Target: a DUF1488 family protein from Paraburkholderia, possibly a single domain of it.

Target sequence: MQSEIESDVAITADRQAVNFTVKVRGRPVYCSVTRQALEEWFWLPKQASDEKLLKAFFDGVNRISAVATRKSLRTGTGESRLVLEKRDFEIGI

Starting minibinder sequence: SNRILRAYLARRPDGTSYMVAVELAPRSYLVVVRASDGTVVYRRPYRTERAARRAARRIARRLQ

The two are predicted to dock like this:
């Protein structure tokens, strides 16, 4: 299966999220995942450096991409960035 | 530590991966390549963010 996340990502100015893009149905969907979600679900230590933030993101990239894709299809994409929060990674909601 | 503005994941066919980062330093933009264990294998300054981003993208492509 081809990776759905573009190869480059950016840390937000406030350092509280990682911005990324997934391709869904051939179109880019602009997303972010919160630091809190990475802390809860991807082993990111509290107060971690930018390097550790990106390592946690890339280590979890397949799961993050899948969650982003499912949320995109369920809620539709407006003109705002699709934000993945820690609740979005919970099973069985 | 320096603020990371952007990063690229470069994954080789054998599963080895590198993180190629553009970092903001006091008088330059650094391109820093880290292996999965955190080892820095490349660190070079660039005058502008655009030059650093272009170099980082080229390096990431070569590492794949």
């Amino acid at each position: 299966m081809q990776s759905e996340i573009e190869s480059d990502v950016a840390i937000t100015a406030d350092r509280q999220a990682v911005n990324f893009t997934v391709k869904v149905r051939g179109r880019p969907v602009y997303c972010s995942v919160t630091r809190q979600a990475l802390e809860e679900w991807f082993w990111l230590p509290k107060q971690a450096s930018d390097e550790k933030l990106l390592k946690a993101f890339f280590d979890g990239v397949n799961r993050i991409s899948a969650v982003a894709t499912r949320k995109s299809l369920r809620t539709g994409t407006g003109e705002s960035r699709l934000v993945l929060e820690k609740r979005d990674f919970e099973i069985g909601i | 530590s320096n603020r990371i503005l952007r990063a690229y994941l470069a994954r080789r066919p054998d599963g080895t991966s590198y993180m190629v980062a553009v970092e903001l330093a006091p008088r330059s933009y650094l391109v820093v390549v880290r292996a999965s264990d955190g080892t820095v294998v490349y660190r070079r300054p660039y005058r502008t963010e655009r030059a650093a981003r272009r170099a980082a993208r080229r390096i990431a492509r070569r590492l794949q």

All structures and outcomes here are computed predictions that have not been tested experimentally.

## Candidate 1: positions 5 and 9

The replacements are L to I at positions 5 and 9, in the binder's first strand. L5 only grazes target V9, A10 and I11, while L9 rests on target F58 and makes a backbone hydrogen bond with target S7. Should the binder carry both, its predicted affinity falls sharply. No reliable binding pose emerges. Branching next to the backbone may fit poorly, but the two effects cannot be separated.

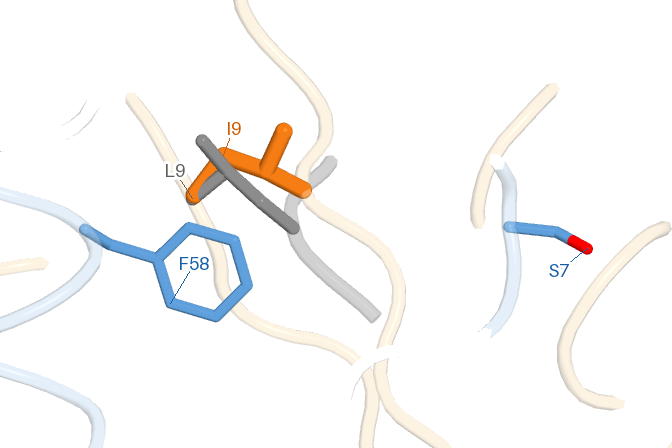
L to I at position 9 beside target S7 and F58, with the old side chain gray, the new one orange and target residues blue. Dashes in these pictures mark polar contacts in a single prediction; the description keeps to bonds found in a majority of the models.

## Candidate 2: position 9

The L on target F58 is replaced alone, L to F at position 9. In its presence, predicted binding appears diminished. F9 still meets F58 but loses the bond to target S7, and binder M19 comes away from F58. The rigid ring may crowd that shared surface.

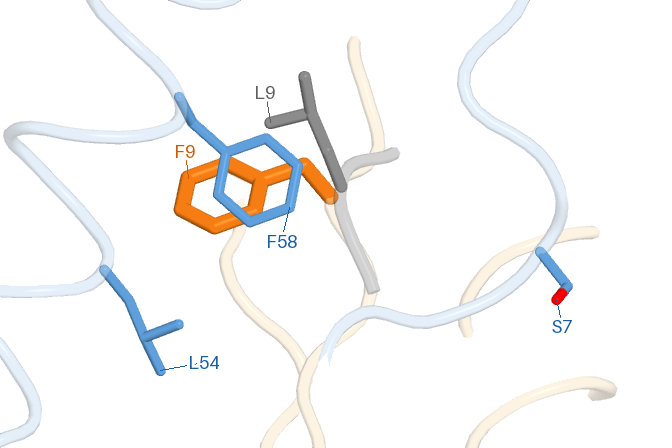
L to F at position 9, with target S7, L54 and F58.

## Candidate 3: position 8

The replacement is Y to M at position 8, where the first-strand Y lies against target D8. This variant's modelled engagement with the target intensifies, and it becomes the parent sequence. M8 keeps the D8 contact. Binder L5 gains a backbone hydrogen bond with target I11, binder R6 reaches target A10, and binder R53 forms a salt bridge with D8. A slimmer, flexible side chain probably lets the strand settle closer.

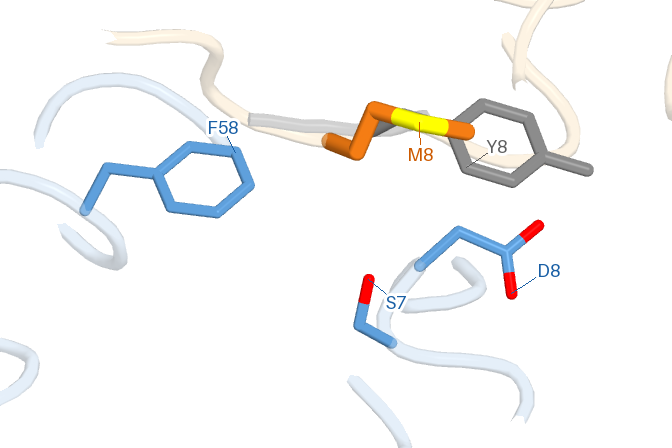
Y to M at position 8, with target S7, D8 and F58.

## Candidate 4: positions 57 and 61

The replacements are R to K at position 57 and R to I at position 61, binder helix sites with no lasting target contact. Engineered into the parent sequence, they are predicted to loosen binding. Neither new residue holds onto the target, but the binder docks differently. The contacts do not explain why.

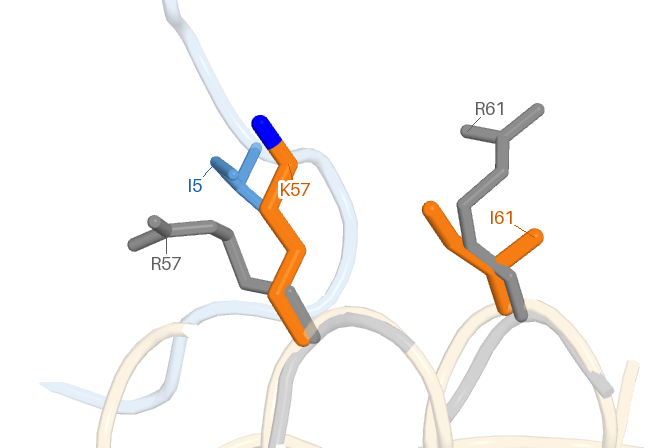
R to K at position 57 and R to I at position 61, near target I5, with the old binder laid onto the new pose.

## Candidate 5: position 36

The replacement is S to P at position 36, a binder loop site without a steady target contact. With it, affinity is expected to rise, and P36 joins M8 in the parent sequence. P36 makes no steady contact either. Proline restricts backbone motion, so it may help by stiffening the loop.

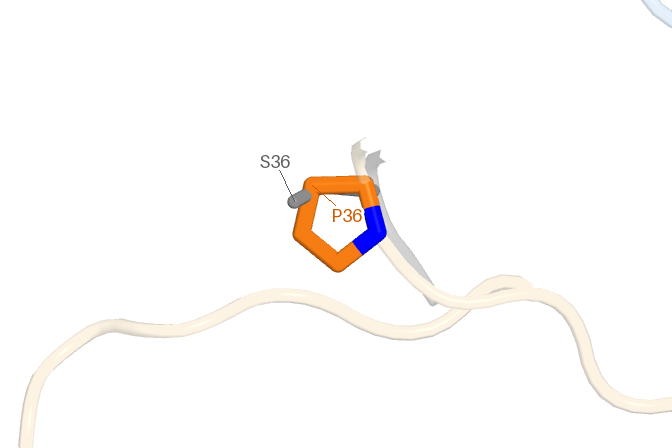
S to P at position 36, with no target residue near enough to draw.

## Candidate 6: position 6

The replacement is R to Q at position 6. This first-strand R lies against target D8 and A10 and forms a salt bridge with D8. With Q present, predicted binding appears greatly diminished. The binder finds no dependable pose, plausibly because neutral Q cannot supply the charge pairing.

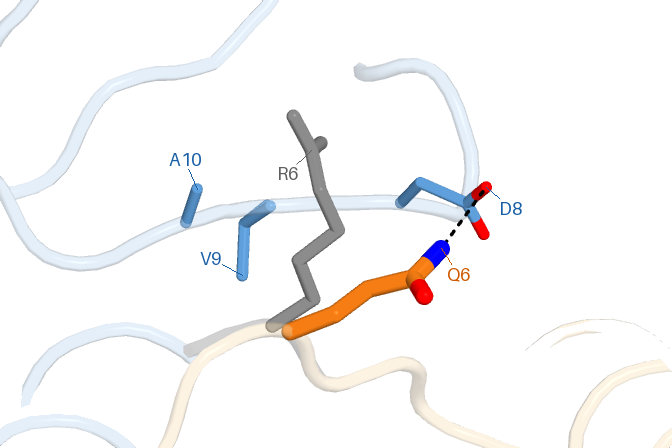
R to Q at position 6, with target D8, V9 and A10.

## Candidate 7: position 9

The replacement is L to R at position 9, where L in the parent sequence touches only target F58. The variant's modelled engagement remains about steady, and L9 is retained. R9 lies on F58 and hydrogen bonds to its backbone, while binder A7 loses its F58 contact. The flexible carbon chain of R may stand in for L better than a ring does.

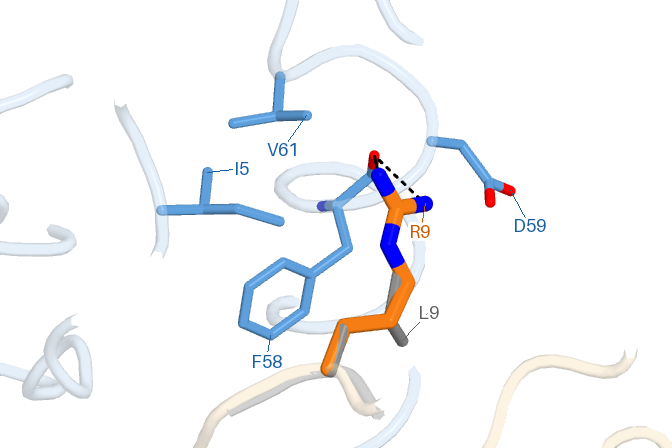
L to R at position 9, with target I5, F58, D59 and V61.

## Candidate 8: position 5

The replacement is L to F at position 5, whose backbone pairs with target I11. Built into the parent sequence, it loosens predicted binding considerably. F5 loses that bond and merely brushes target V9, A10 and I11. Binder R3 also leaves target A13, and binder M19 leaves target E51. The ring may disturb how the strand sits.

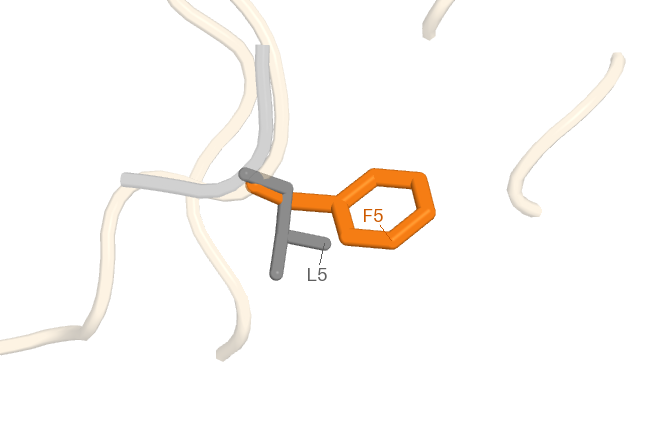
L to F at position 5, with no target residue in drawing range.

## Candidate 9: position 8

The replacement is M to W at position 8, against target D8. Should the binder carry it, its computed affinity drops steeply. W8 still touches D8, but the contacts that arrived with M8 vanish: binder L5 with target I11, binder R6 with target A10, and binder R53 with D8. Both Y and W lack these, suggesting that a large ring keeps the strand from seating fully.

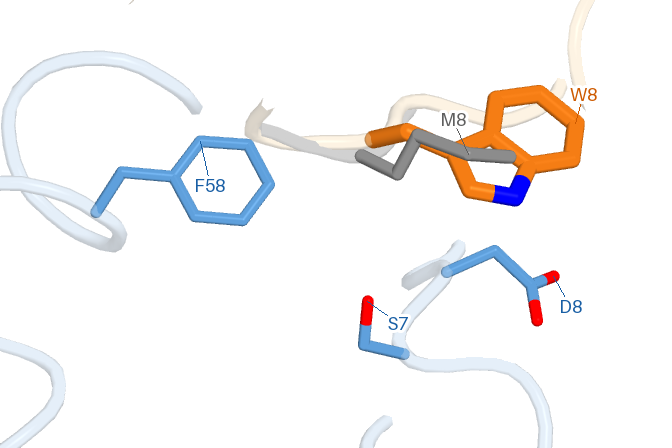
M to W at position 8, with target S7, D8 and F58.

## Candidate 10: position 3

The replacement is R to Y at position 3. This loop R hydrogen bonds to the backbone of target T12 and A13, and rests against target A13 and R15 despite the like charge of R15. In the presence of Y, modelled binding appears much diminished. Y3 touches only R15, to which binder I4 gains a backbone hydrogen bond. The lost bonds to the target loop probably matter more than any relief of charge repulsion.

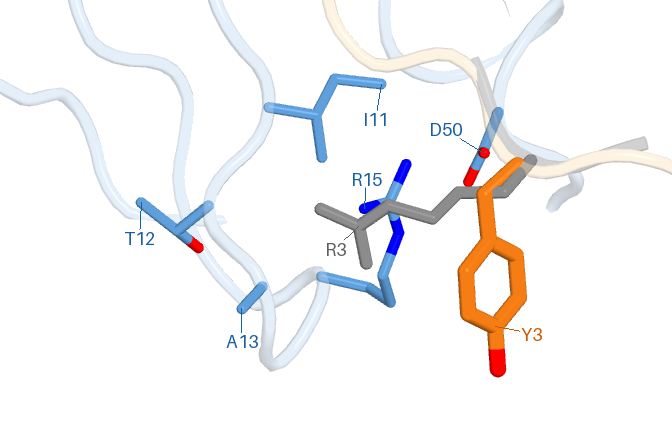
R to Y at position 3, with target I11, T12, A13, R15 and D50.

## Candidate 11: positions 42 and 47

The replacements are Y to D at position 42, in the binder's fourth strand, and R to P at position 47, in a loop. Neither old residue touches the target steadily. The variant's predicted engagement intensifies, and both enter the parent sequence. The new residues also stay off the interface, and binder M19 loses its contact with target E51. The gain may arise within the binder's fold, but the contacts do not account for it and neither replacement can be credited alone.

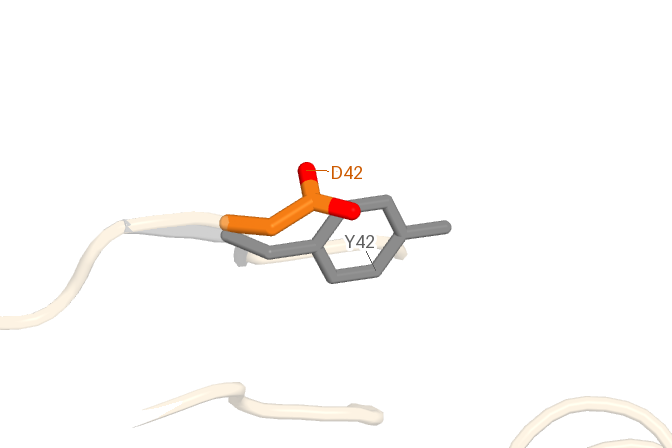
Y to D at position 42, with no target residue close enough to show.

## Candidate 12: positions 4 and 6

The replacements are I to N at position 4 and R to M at position 6. Loop residue I4 nestles against target D50, E51 and L54, with a backbone hydrogen bond to D50, while R6 pairs with target D8. Engineered together, they are predicted to loosen binding severely. No credible pose remains. A hydrophobic contact and a charge pair are removed at once, and either could be responsible.

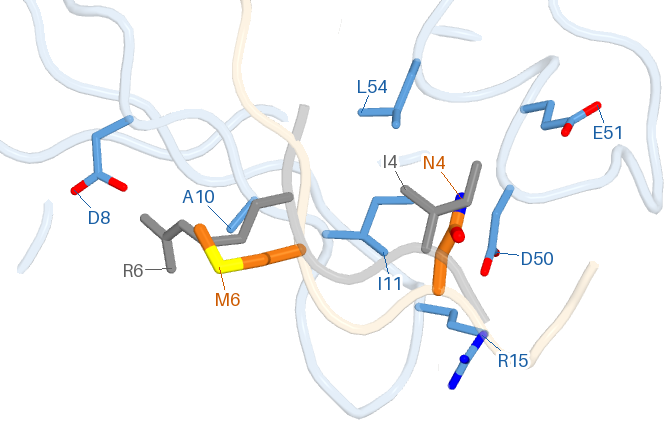
I to N at position 4 and R to M at position 6, with target D8, A10, D50, E51 and L54 among the residues shown.

## Candidate 13: positions 5 and 19

The replacements are L to T at position 5 and M to Q at position 19. L5 pairs with target I11, and second-strand M19 covers target L54 and F58. With both, expected affinity falls a long way. T5 keeps its backbone bond and binder I4 gains contact with I11, but Q19 touches only L54, and binder A7 also loses F58. Polar Q may suit this hydrophobic patch poorly, though T5 could contribute too.

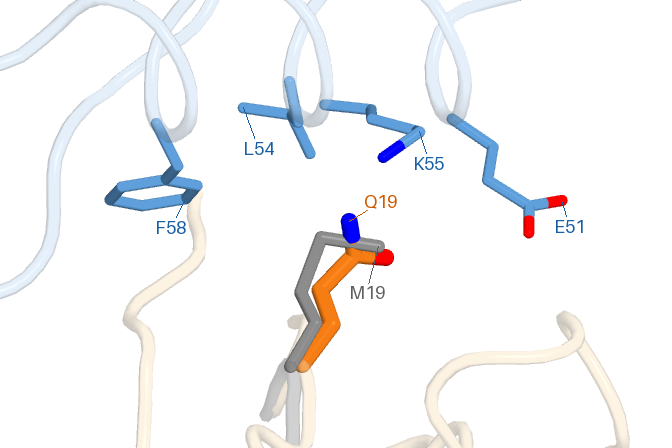
M to Q at position 19, with target E51, L54, K55 and F58.

## Candidate 14: position 5

The replacement is L to V at position 5, the site backbone-bonded to target I11. In its presence, computed binding appears diminished. V5 keeps the bond, so the contacts leave the decline unexplained. Since both larger F and smaller V fare worse, the shape of L may support the binder's own packing.

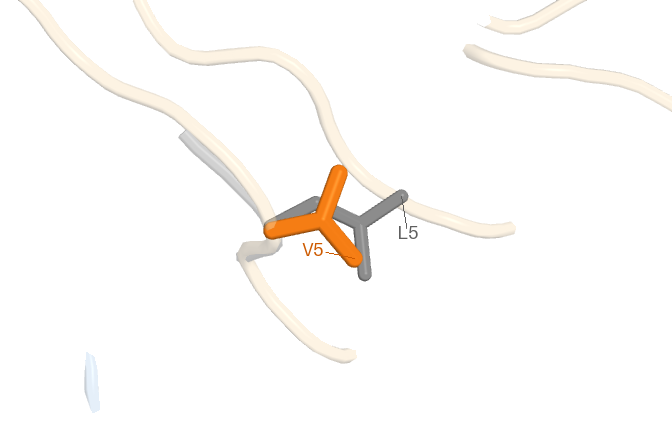
L to V at position 5, with no target residue near enough to appear.

## Candidate 15: position 6

The replacement is R to K at position 6, which contacts target D8 and A10. The variant's predicted engagement fades markedly. K6 touches only A10. Its salt bridge to D8 is gone, as are that of binder R53 and the bond from binder L5 to target I11. Charge alone seems insufficient, and the reach and forked tip of R probably matter.

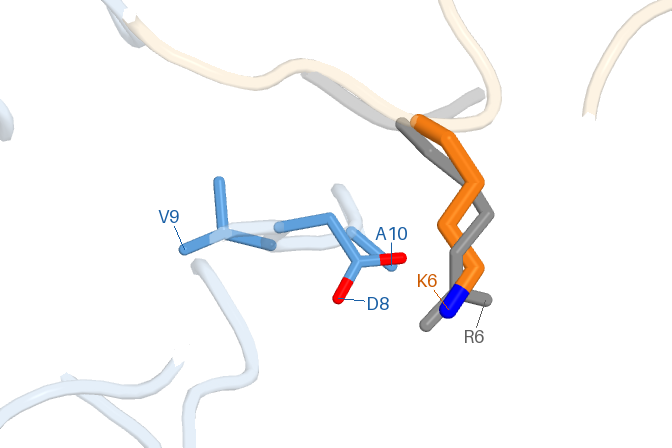
R to K at position 6, with target D8, V9 and A10.

## Candidate 16: position 7

The replacement is A to Q at position 7. This first-strand A makes a backbone hydrogen bond with target V9 and tucks against target L54 and F58. Introduced into the parent sequence, Q greatly loosens modelled binding. No trustworthy pose is found, likely because a long polar side chain does not fit this tight hydrophobic space.

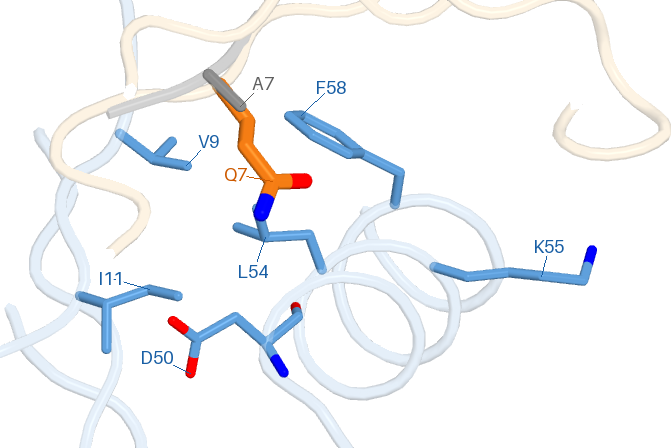
A to Q at position 7, laid onto the earlier design's pose, with target V9, I11, L54 and F58 among the residues shown.

## Candidate 17: position 6

The replacement is R to F at position 6, a salt-bridge partner of target D8. Should the binder carry it, predicted affinity falls heavily. F6 touches D8 without pairing with its charge. Binder R57 gains a salt bridge to D8 and binder M19 regains target E51, but binder R3, L5 and A7 lose target R15, I11 and F58 respectively. R6 therefore seems to help align the whole strand.

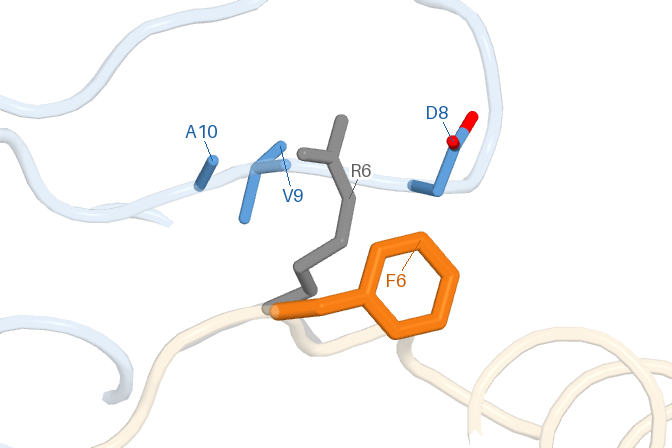
R to F at position 6, with target D8, V9 and A10.

## Candidate 18: positions 3 and 9

The replacements are R to I at position 3 and L to I at position 9. R3 bonds to the backbone of target T12 and A13, and L9 rests on target F58. In their presence, predicted binding appears drastically diminished. There is no reliable pose. The I side chain cannot form the hydrogen bonds of R3, but I9 is never tested alone and may share the responsibility.

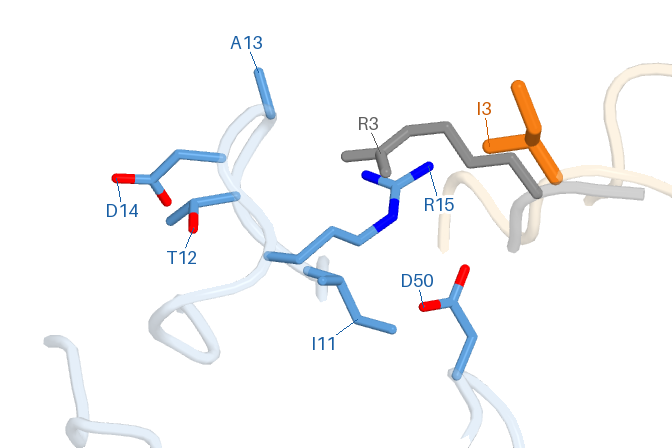
R to I at position 3, with target T12, A13, R15 and D50 among the residues shown.

## What the predictions favor

The best design is candidate 11, which carries Y to M at position 8, S to P at position 36, Y to D at position 42 and R to P at position 47. It is predicted to bind far better than the starting design, with a confidently modelled interface.

Final sequence: SNRILRAMLARRPDGTSYMVAVELAPRSYLVVVRAPDGTVVDRRPYPTERAARRAARRIARRLQ

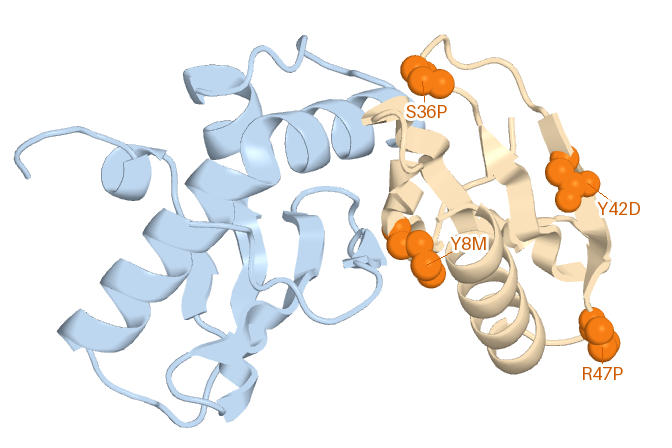
The final complex, with the target pale blue, the binder pale orange and side chains that differ from the start as orange spheres.

The predictions favor a binder strand that pairs with the target's strand, backbone to backbone, through binder L5 with target I11 and binder A7 with target V9. Position 5 does best as L, and position 7 appears to need a small side chain. Binder I4, A7, L9 and M19 cover the hydrophobic patch at target L54 and F58. Position 9 also accepts flexible R but fares worse with F.

Around this core, the predictions favor arginine. Binder R3 bonds to the backbone of target T12 and A13, binder R6 and R53 pair with target D8, and binder R34 pairs with target E51. Next to D8, slender M suits binder position 8 better than Y or W. Away from the interface, loop prolines feature in both of the later gains, although only P36 is tested alone.

The changes to avoid are aromatic rings at binder positions 3, 5, 6, 8 and 9, a long polar residue at position 7, and giving up R6, even for K. Polar residues at positions 4 and 19 also look unfavorable, though each is seen only alongside another replacement.